# Recognizing an ArsR-family regulator with a nanobody

A glutamate projects from a helix of the target, a probable ArsR-family transcriptional regulator from Rhizobium, and offers its carboxylate to a loop of the nanobody. Around it lies a largely helical surface with many nonpolar side chains. All structures and outcomes described here come from computation, and none has been measured.

Target sequence: MIENDFFRALADPTRRAIFEKLAAGSMNASALREGMEISQPAMSQHLAVLRRAKLVREERQGRFVNYEVDPDGLALIAQWLAKYRAYWPERIAALKVLLKDMDQ

Starting nanobody: QVQLQESGGGLVQAGGSLRLSCAASRSGYLILYANWYRQPPGMQRELVATIGFFDTTNYADSVKGRFTISRDRARNTVYLQMNSLKPEDTGVYYCNARLLDAERAKLYEYWGQGTQVTVSS

A model of the two together, with the target as the first chain:
């Protein structure tokens, strides 16, 4: 379920561009729109999708709202990817064959 | 604690090539954004190249077409391939990266200690 939300949220090129900007540093919605030809309502909708997928979160600094990558959601994806690499038995089998060929 | 370690610097003649590496010292860290900076002798540190989360790259005009930033996600390593080196490329090269600690769900920014690149004419 979490993987499905992440893939759906990042299928859109605009949301990937937004996420990549935020990966470099926190910023507000106006700064995010610089160099992008999208309206403020469209940006708000993209940010809402990213927030629901736990890829992005709001950070309040007084009256201002900044956005940043959500470390909680990214940590879950990173842990999921680490488990995927551990369950790759065909690669382990291929490595064993290769090592046997090298041991003459 | 995580450290960034640069390697691959050295002395090279103009027109030569070097490949710099920057590796995080621990597994379990996700590189979100990484940079190479350089500091020429007696000058301020300047940005050379960037690589984003989806491998979008940007380069300083002075190195475009000669330098390539890349990464190996499995080795958790960022590279700078430097071709057609010029004496003005001389300086200390620093790796800088924004990392996610997946276990603690925390973001960190780290700098390496630097590696010397010297290009003789």

Residues are numbered sequentially along each chain, without an antibody numbering scheme.

The glutamate is the target's Glu20. It takes hydrogen bonds from the backbone of nanobody residues Phe53, Phe54 and Thr56 in CDR2, and from the Thr56 side chain. Tyr33 of CDR1 rests on the target's Ala23 and Ala24, while CDR3 reaches from Leu22 and Ala23 to the stretch between Val69 and Gln79. Each mutant is made from, and compared with, the working design, meaning the best so far.

## 1. T56Y and A102L

Together, T56Y and A102L give a predicted loss. In CDR2, Tyr56 lies against the target's Glu20 and Met102 but gives up both hydrogen bonds that threonine made to Glu20. In CDR3, Leu102 keeps its backbone bond to the target's Gln79 and adds contact with Ala75. The extra packing may be poor compensation for the lost bonds, although neither mutation is tested alone.

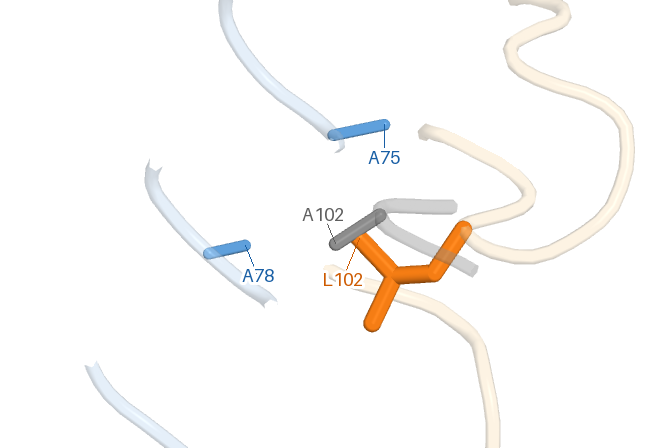
A102L beside the target's Ala75 and Ala78, with the old side chain in gray, the new one in orange and target residues in blue. In every panel, a dashed line is a polar contact in that particular model; the text goes by what most predictions agree on, which may be fewer bonds.

## 2. F54Y

F54Y is predicted to be severely damaging. Phe54 nestles among the target's Leu10, Arg16, Phe19 and Glu20, whereas the tyrosine mutant cannot be placed on the target with confidence. The only chemical difference is a hydroxyl group, which may be costly to bury near leucine and phenylalanine without a hydrogen-bonding partner.

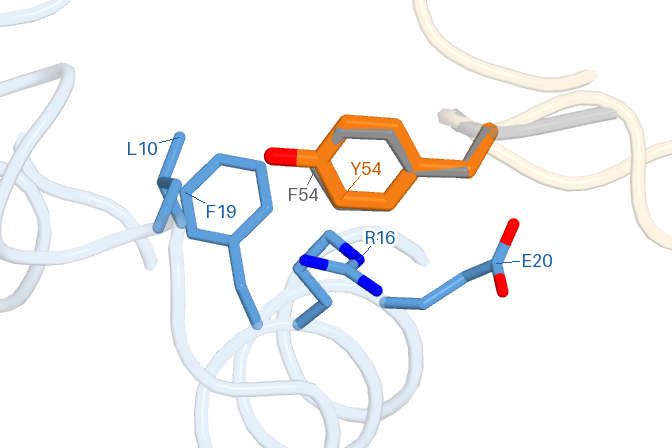
F54Y laid onto the earlier design's pose, with the target's Leu10, Arg16, Phe19 and Glu20.

## 3. D55G and A102V

The combination of D55G and A102V is expected to help. Asp55 only grazed the target's Glu20, while Gly55 gives it a backbone hydrogen bond and removes a negative charge from its vicinity. Val102 retains the backbone bond to the target's Gln79 and adds packing against Ala78 and Gln79.

Elsewhere, the nanobody's Phe54 reaches the target's Met102, and its Arg73 forms a salt bridge with the target's Asp103. Either mutation could account for the gain, and both enter the working design.

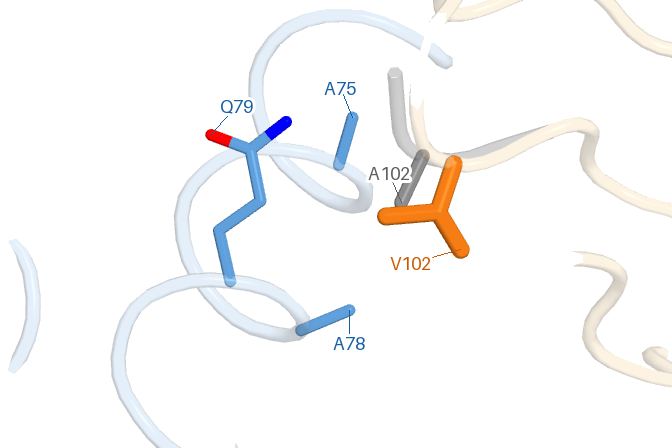
A102V with the target's Ala75, Ala78 and Gln79.

## 4. F53R and A105M

A large predicted loss follows from F53R with A105M, and the model finds no reliable binding arrangement. Phe53 had packed against the target's Phe19, and Ala105 against its Asp72. Arginine brings a charge to an aromatic contact, and methionine needs more room than alanine, so either could be responsible.

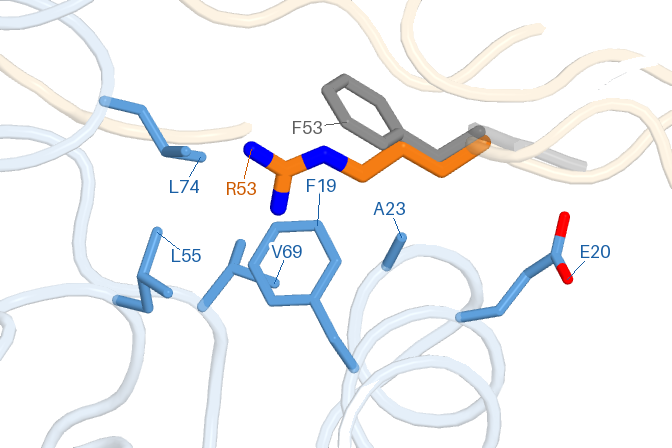
F53R laid onto the earlier design's pose, with the target's Phe19, Glu20, Ala23, Leu55, Val69 and Leu74.

## 5. E103N

E103N is predicted to be tolerated, with no clear change. Glutamate and asparagine at this CDR3 position both merely brush the target's Gln79, which probably explains why shortening the side chain and removing its charge matter so little. The working design keeps Glu103.

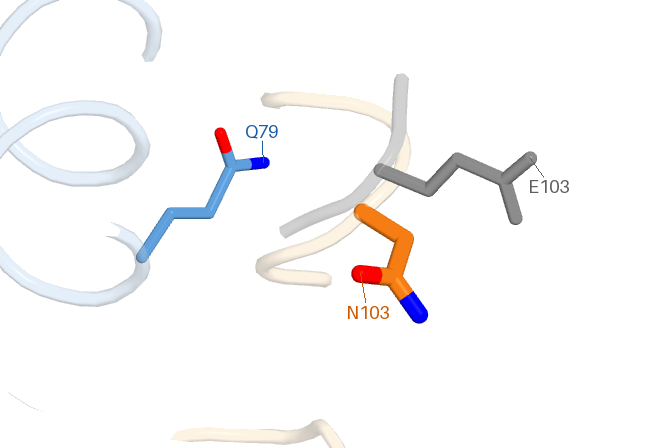
E103N near the target's Gln79.

## 6. Y33F and R98G

Pairing Y33F with R98G is expected to hurt badly. Tyr33 had rested on the target's Ala24, and Arg98 of CDR3 had donated hydrogen bonds to the target backbone at Leu22 and Ala23. The mutant has no dependable pose. Glycine cannot replace the arginine's bonds, which is a plausible cause, but the missing tyrosine hydroxyl may also contribute.

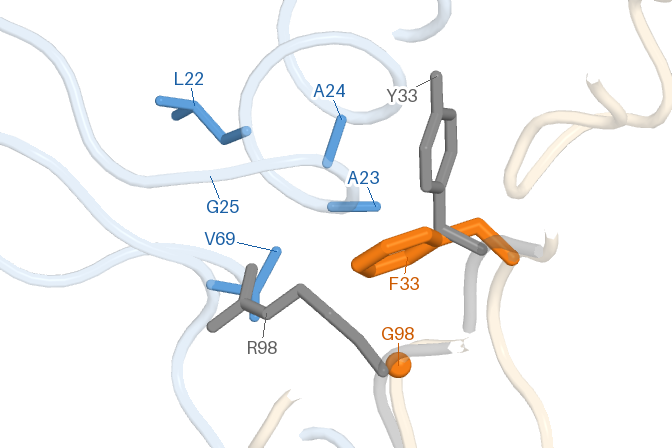
R98G and Y33F laid onto the earlier design's pose, with the target's Leu22, Ala23, Ala24, Gly25 and Val69.

## 7. L107K

For L107K, the prediction is a loss. Like the leucine it replaces in CDR3, Lys107 lies against the target's Val69 and Pro71. It also adds a salt bridge to Glu68 and a hydrogen bond to the Val69 backbone, so the contacts alone do not explain the result. The cost of stripping water from a flexible, charged side chain may outweigh its new bonds.

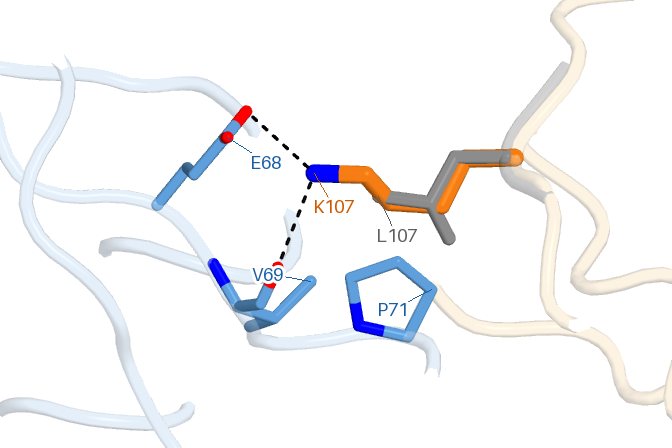
L107K with the target's Glu68, Val69 and Pro71.

## 8. G55H

G55H leaves the predicted outcome about where it was. His55 preserves the backbone bond to the target's Glu20 and touches the target's Lys100. The nanobody's Thr56 gains packing on Glu20, while its Leu107 loses contact with Pro71. The bond from position 55 evidently does not require glycine, though Gly55 stays in the working design.

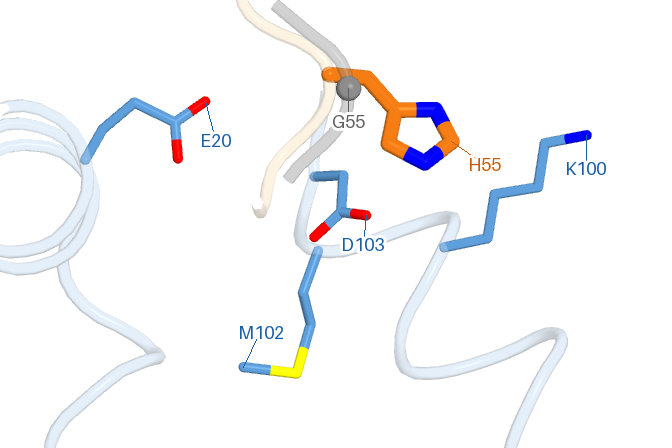
G55H with the target's Glu20, Lys100, Met102 and Asp103.

## 9. F54L and R98G

F54L combined with R98G brings a heavy predicted loss, and no trustworthy complex emerges. Leucine lacks the flat ring that Phe54 sets among the target's Leu10, Arg16, Phe19, Glu20 and Met102. Glycine again removes the side chain that bonds to the target backbone at Leu22 and Ala23. Both R98G mutants fare very poorly, which casts suspicion on that mutation without isolating it.

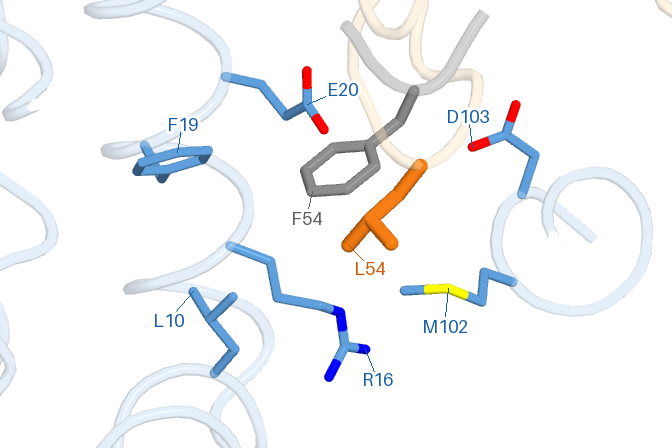
F54L with the target's Leu10, Arg16, Phe19, Glu20, Met102 and Asp103.

## 10. V102S

The model treats V102S as roughly neutral. Serine keeps the backbone bond to the target's Gln79 but loses valine's packing on Ala78 and Gln79. The contact of nanobody Phe54 with target Met102 also disappears, as does the salt bridge from nanobody Arg73 to target Asp103.

These contacts therefore seem dispensable, which hints that D55G supplied more of the gain in mutant 3. Val102 is retained.

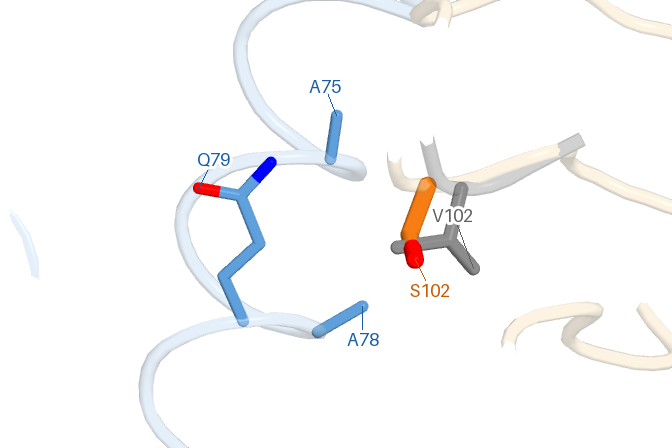
V102S with the target's Ala75, Ala78 and Gln79.

## 11. L107I

L107I is predicted to be advantageous and joins the working design. Leucine touched the target's Val69 and Pro71, whereas isoleucine touches only Pro71, so added contact is not the explanation. Isoleucine branches closer to the backbone and may steady this part of CDR3 while remaining nonpolar.

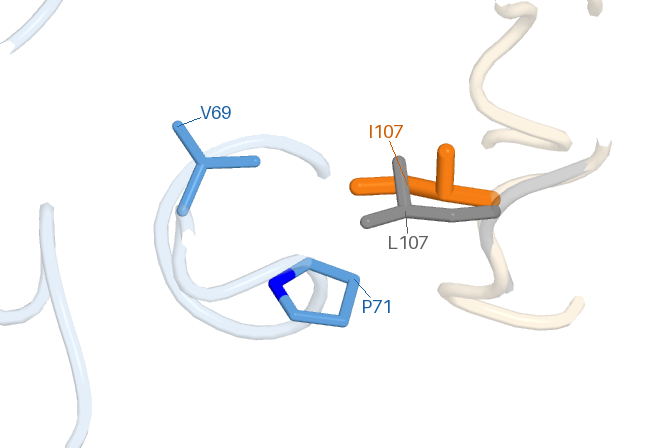
L107I with the target's Val69 and Pro71.

## 12. L100D

With L100D comes a large predicted loss. Leu100 of CDR3 covers the target's Pro71 and Leu74, and the aspartate mutant has no convincing placement. A carboxylate pressed against these hydrocarbon side chains would give up water and find no charged partner in either, a likely reason for the result.

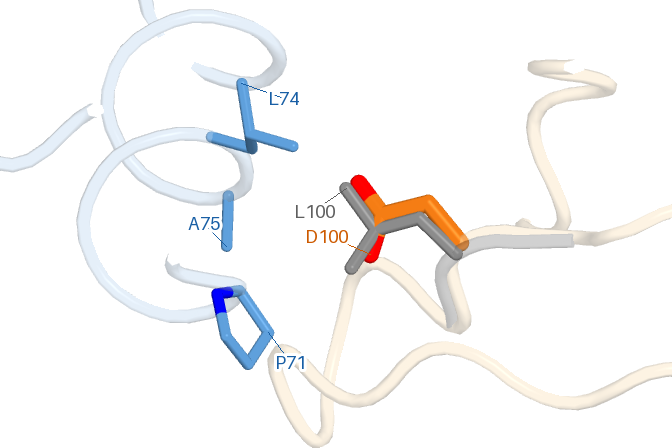
L100D laid onto the earlier design's pose, with the target's Pro71, Leu74 and Ala75.

## 13. Y33W

Y33W is expected to hurt considerably. Tyrosine touched the target's Ala24, and tryptophan extends that contact to Ala23. The wider footprint does not account for the loss, but the bulky indole may fit awkwardly against a helix whose small side chains allow a close approach.

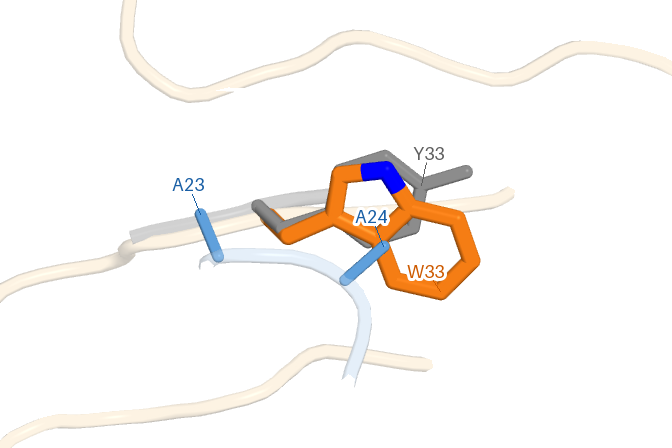
Y33W with the target's Ala23 and Ala24.

## 14. G52N and G55W

The double mutation G52N and G55W is predicted to be strongly damaging. Asn52 now presses on the target's Glu20, which glycine only skimmed, and Trp55 loses the backbone bond to it. The nanobody's Phe53 and Thr56 lose their backbone bonds to Glu20 as well.

Added bulk seems to disturb the loop's grip on the carboxylate. Because histidine is tolerated at 55, crowding at 52 is a reasonable suspect, though the larger tryptophan cannot be cleared.

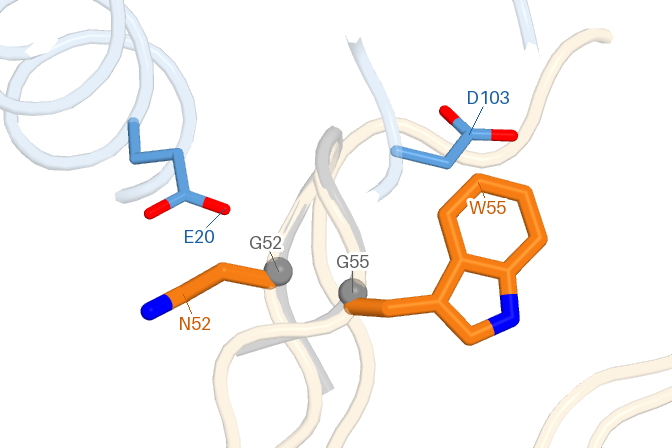
G55W and G52N with the target's Glu20 and Asp103.

## 15. F54W and L100V

F54W with L100V produces a predicted loss. Trp54 still contacts the target's Leu10, Arg16 and Glu20 and adds a hydrogen bond to the Arg16 backbone, but it loses Phe19. The shorter Val100 reaches the target's Pro71 but not Leu74.

Packing shifts elsewhere too, growing at the target's Val69 and Ala23 and receding at Gln79 and Asp72. Poorer coverage of the two nonpolar patches may explain the outcome, although the share of each mutation is unknown.

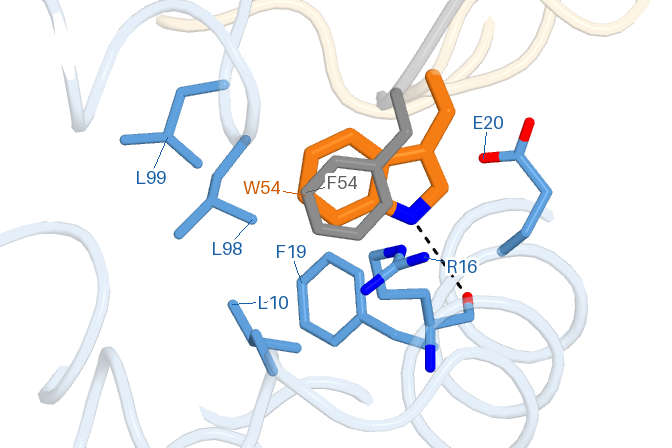
F54W with the target's Leu10, Arg16, Phe19, Glu20, Leu98 and Leu99.

## 16. Y33N

Y33N yields a predicted gain and is carried forward. Asparagine touches the target's Ala24 just as tyrosine did, so the contacts offer no direct explanation. Taken with the poor showing of tryptophan, the result suggests that a smaller side chain sits more comfortably against this part of the helix.

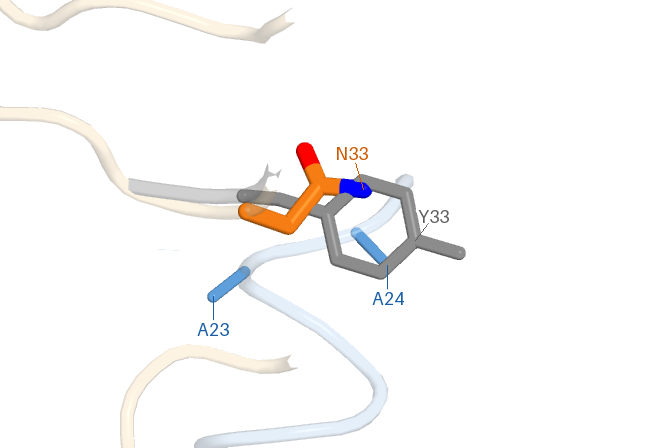
Y33N with the target's Ala23 and Ala24.

## The resulting nanobody

The best design overall is mutant 16, which carries Y33N, D55G, A102V and L107I. It is predicted to be far better than the starting nanobody, and its interface is modelled with confidence.

Final sequence: QVQLQESGGGLVQAGGSLRLSCAASRSGYLILNANWYRQPPGMQRELVATIGFFGTTNYADSVKGRFTISRDRARNTVYLQMNSLKPEDTGVYYCNARLLDVERAKIYEYWGQGTQVTVSS

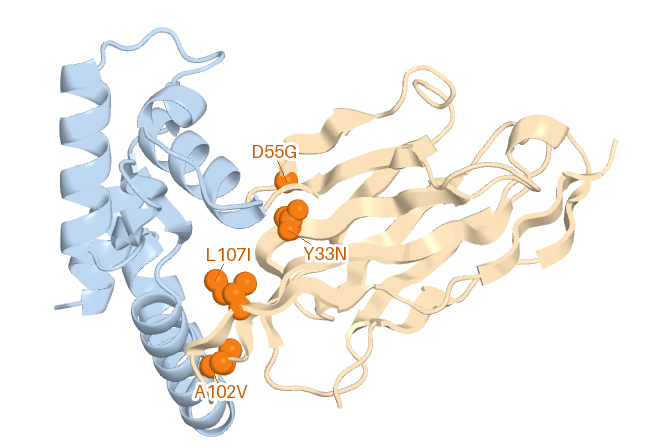
The whole final complex, with the target in pale blue, the nanobody in pale orange and side chains that differ from the start as orange spheres.

## What this target wants from a binder

The predictions favor a CDR2 loop that surrounds the target's Glu20 with backbone hydrogen bonds from positions 53 to 56, supported by the Thr56 hydroxyl. Glycine at 52 appears to leave room for this arrangement, and glycine or histidine serves at 55. Phenylalanines at 53 and 54 cover the nonpolar surface around the target's Phe19 and Leu10.

In CDR3, the favored residues are leucine at 100, against the target's Pro71 and Leu74, and isoleucine at 107, against Pro71. Arg98, which bonds to the target backbone at Ala23, looks worth keeping, although it is only changed alongside other mutations. Position 102 accepts valine or serine, both bonding to the target's Gln79 through the backbone, and 103 accepts glutamate or asparagine. In CDR1, the compact Asn33 is preferred to tyrosine or tryptophan opposite the target's Ala24.

The predictions argue against tyrosine at 54, charged residues at 100 or 107, extra bulk at 33, and changes that disrupt the bonds to Glu20. Additional contacts alone are a poor guide on this surface, where several mutants gain them and still fare worse.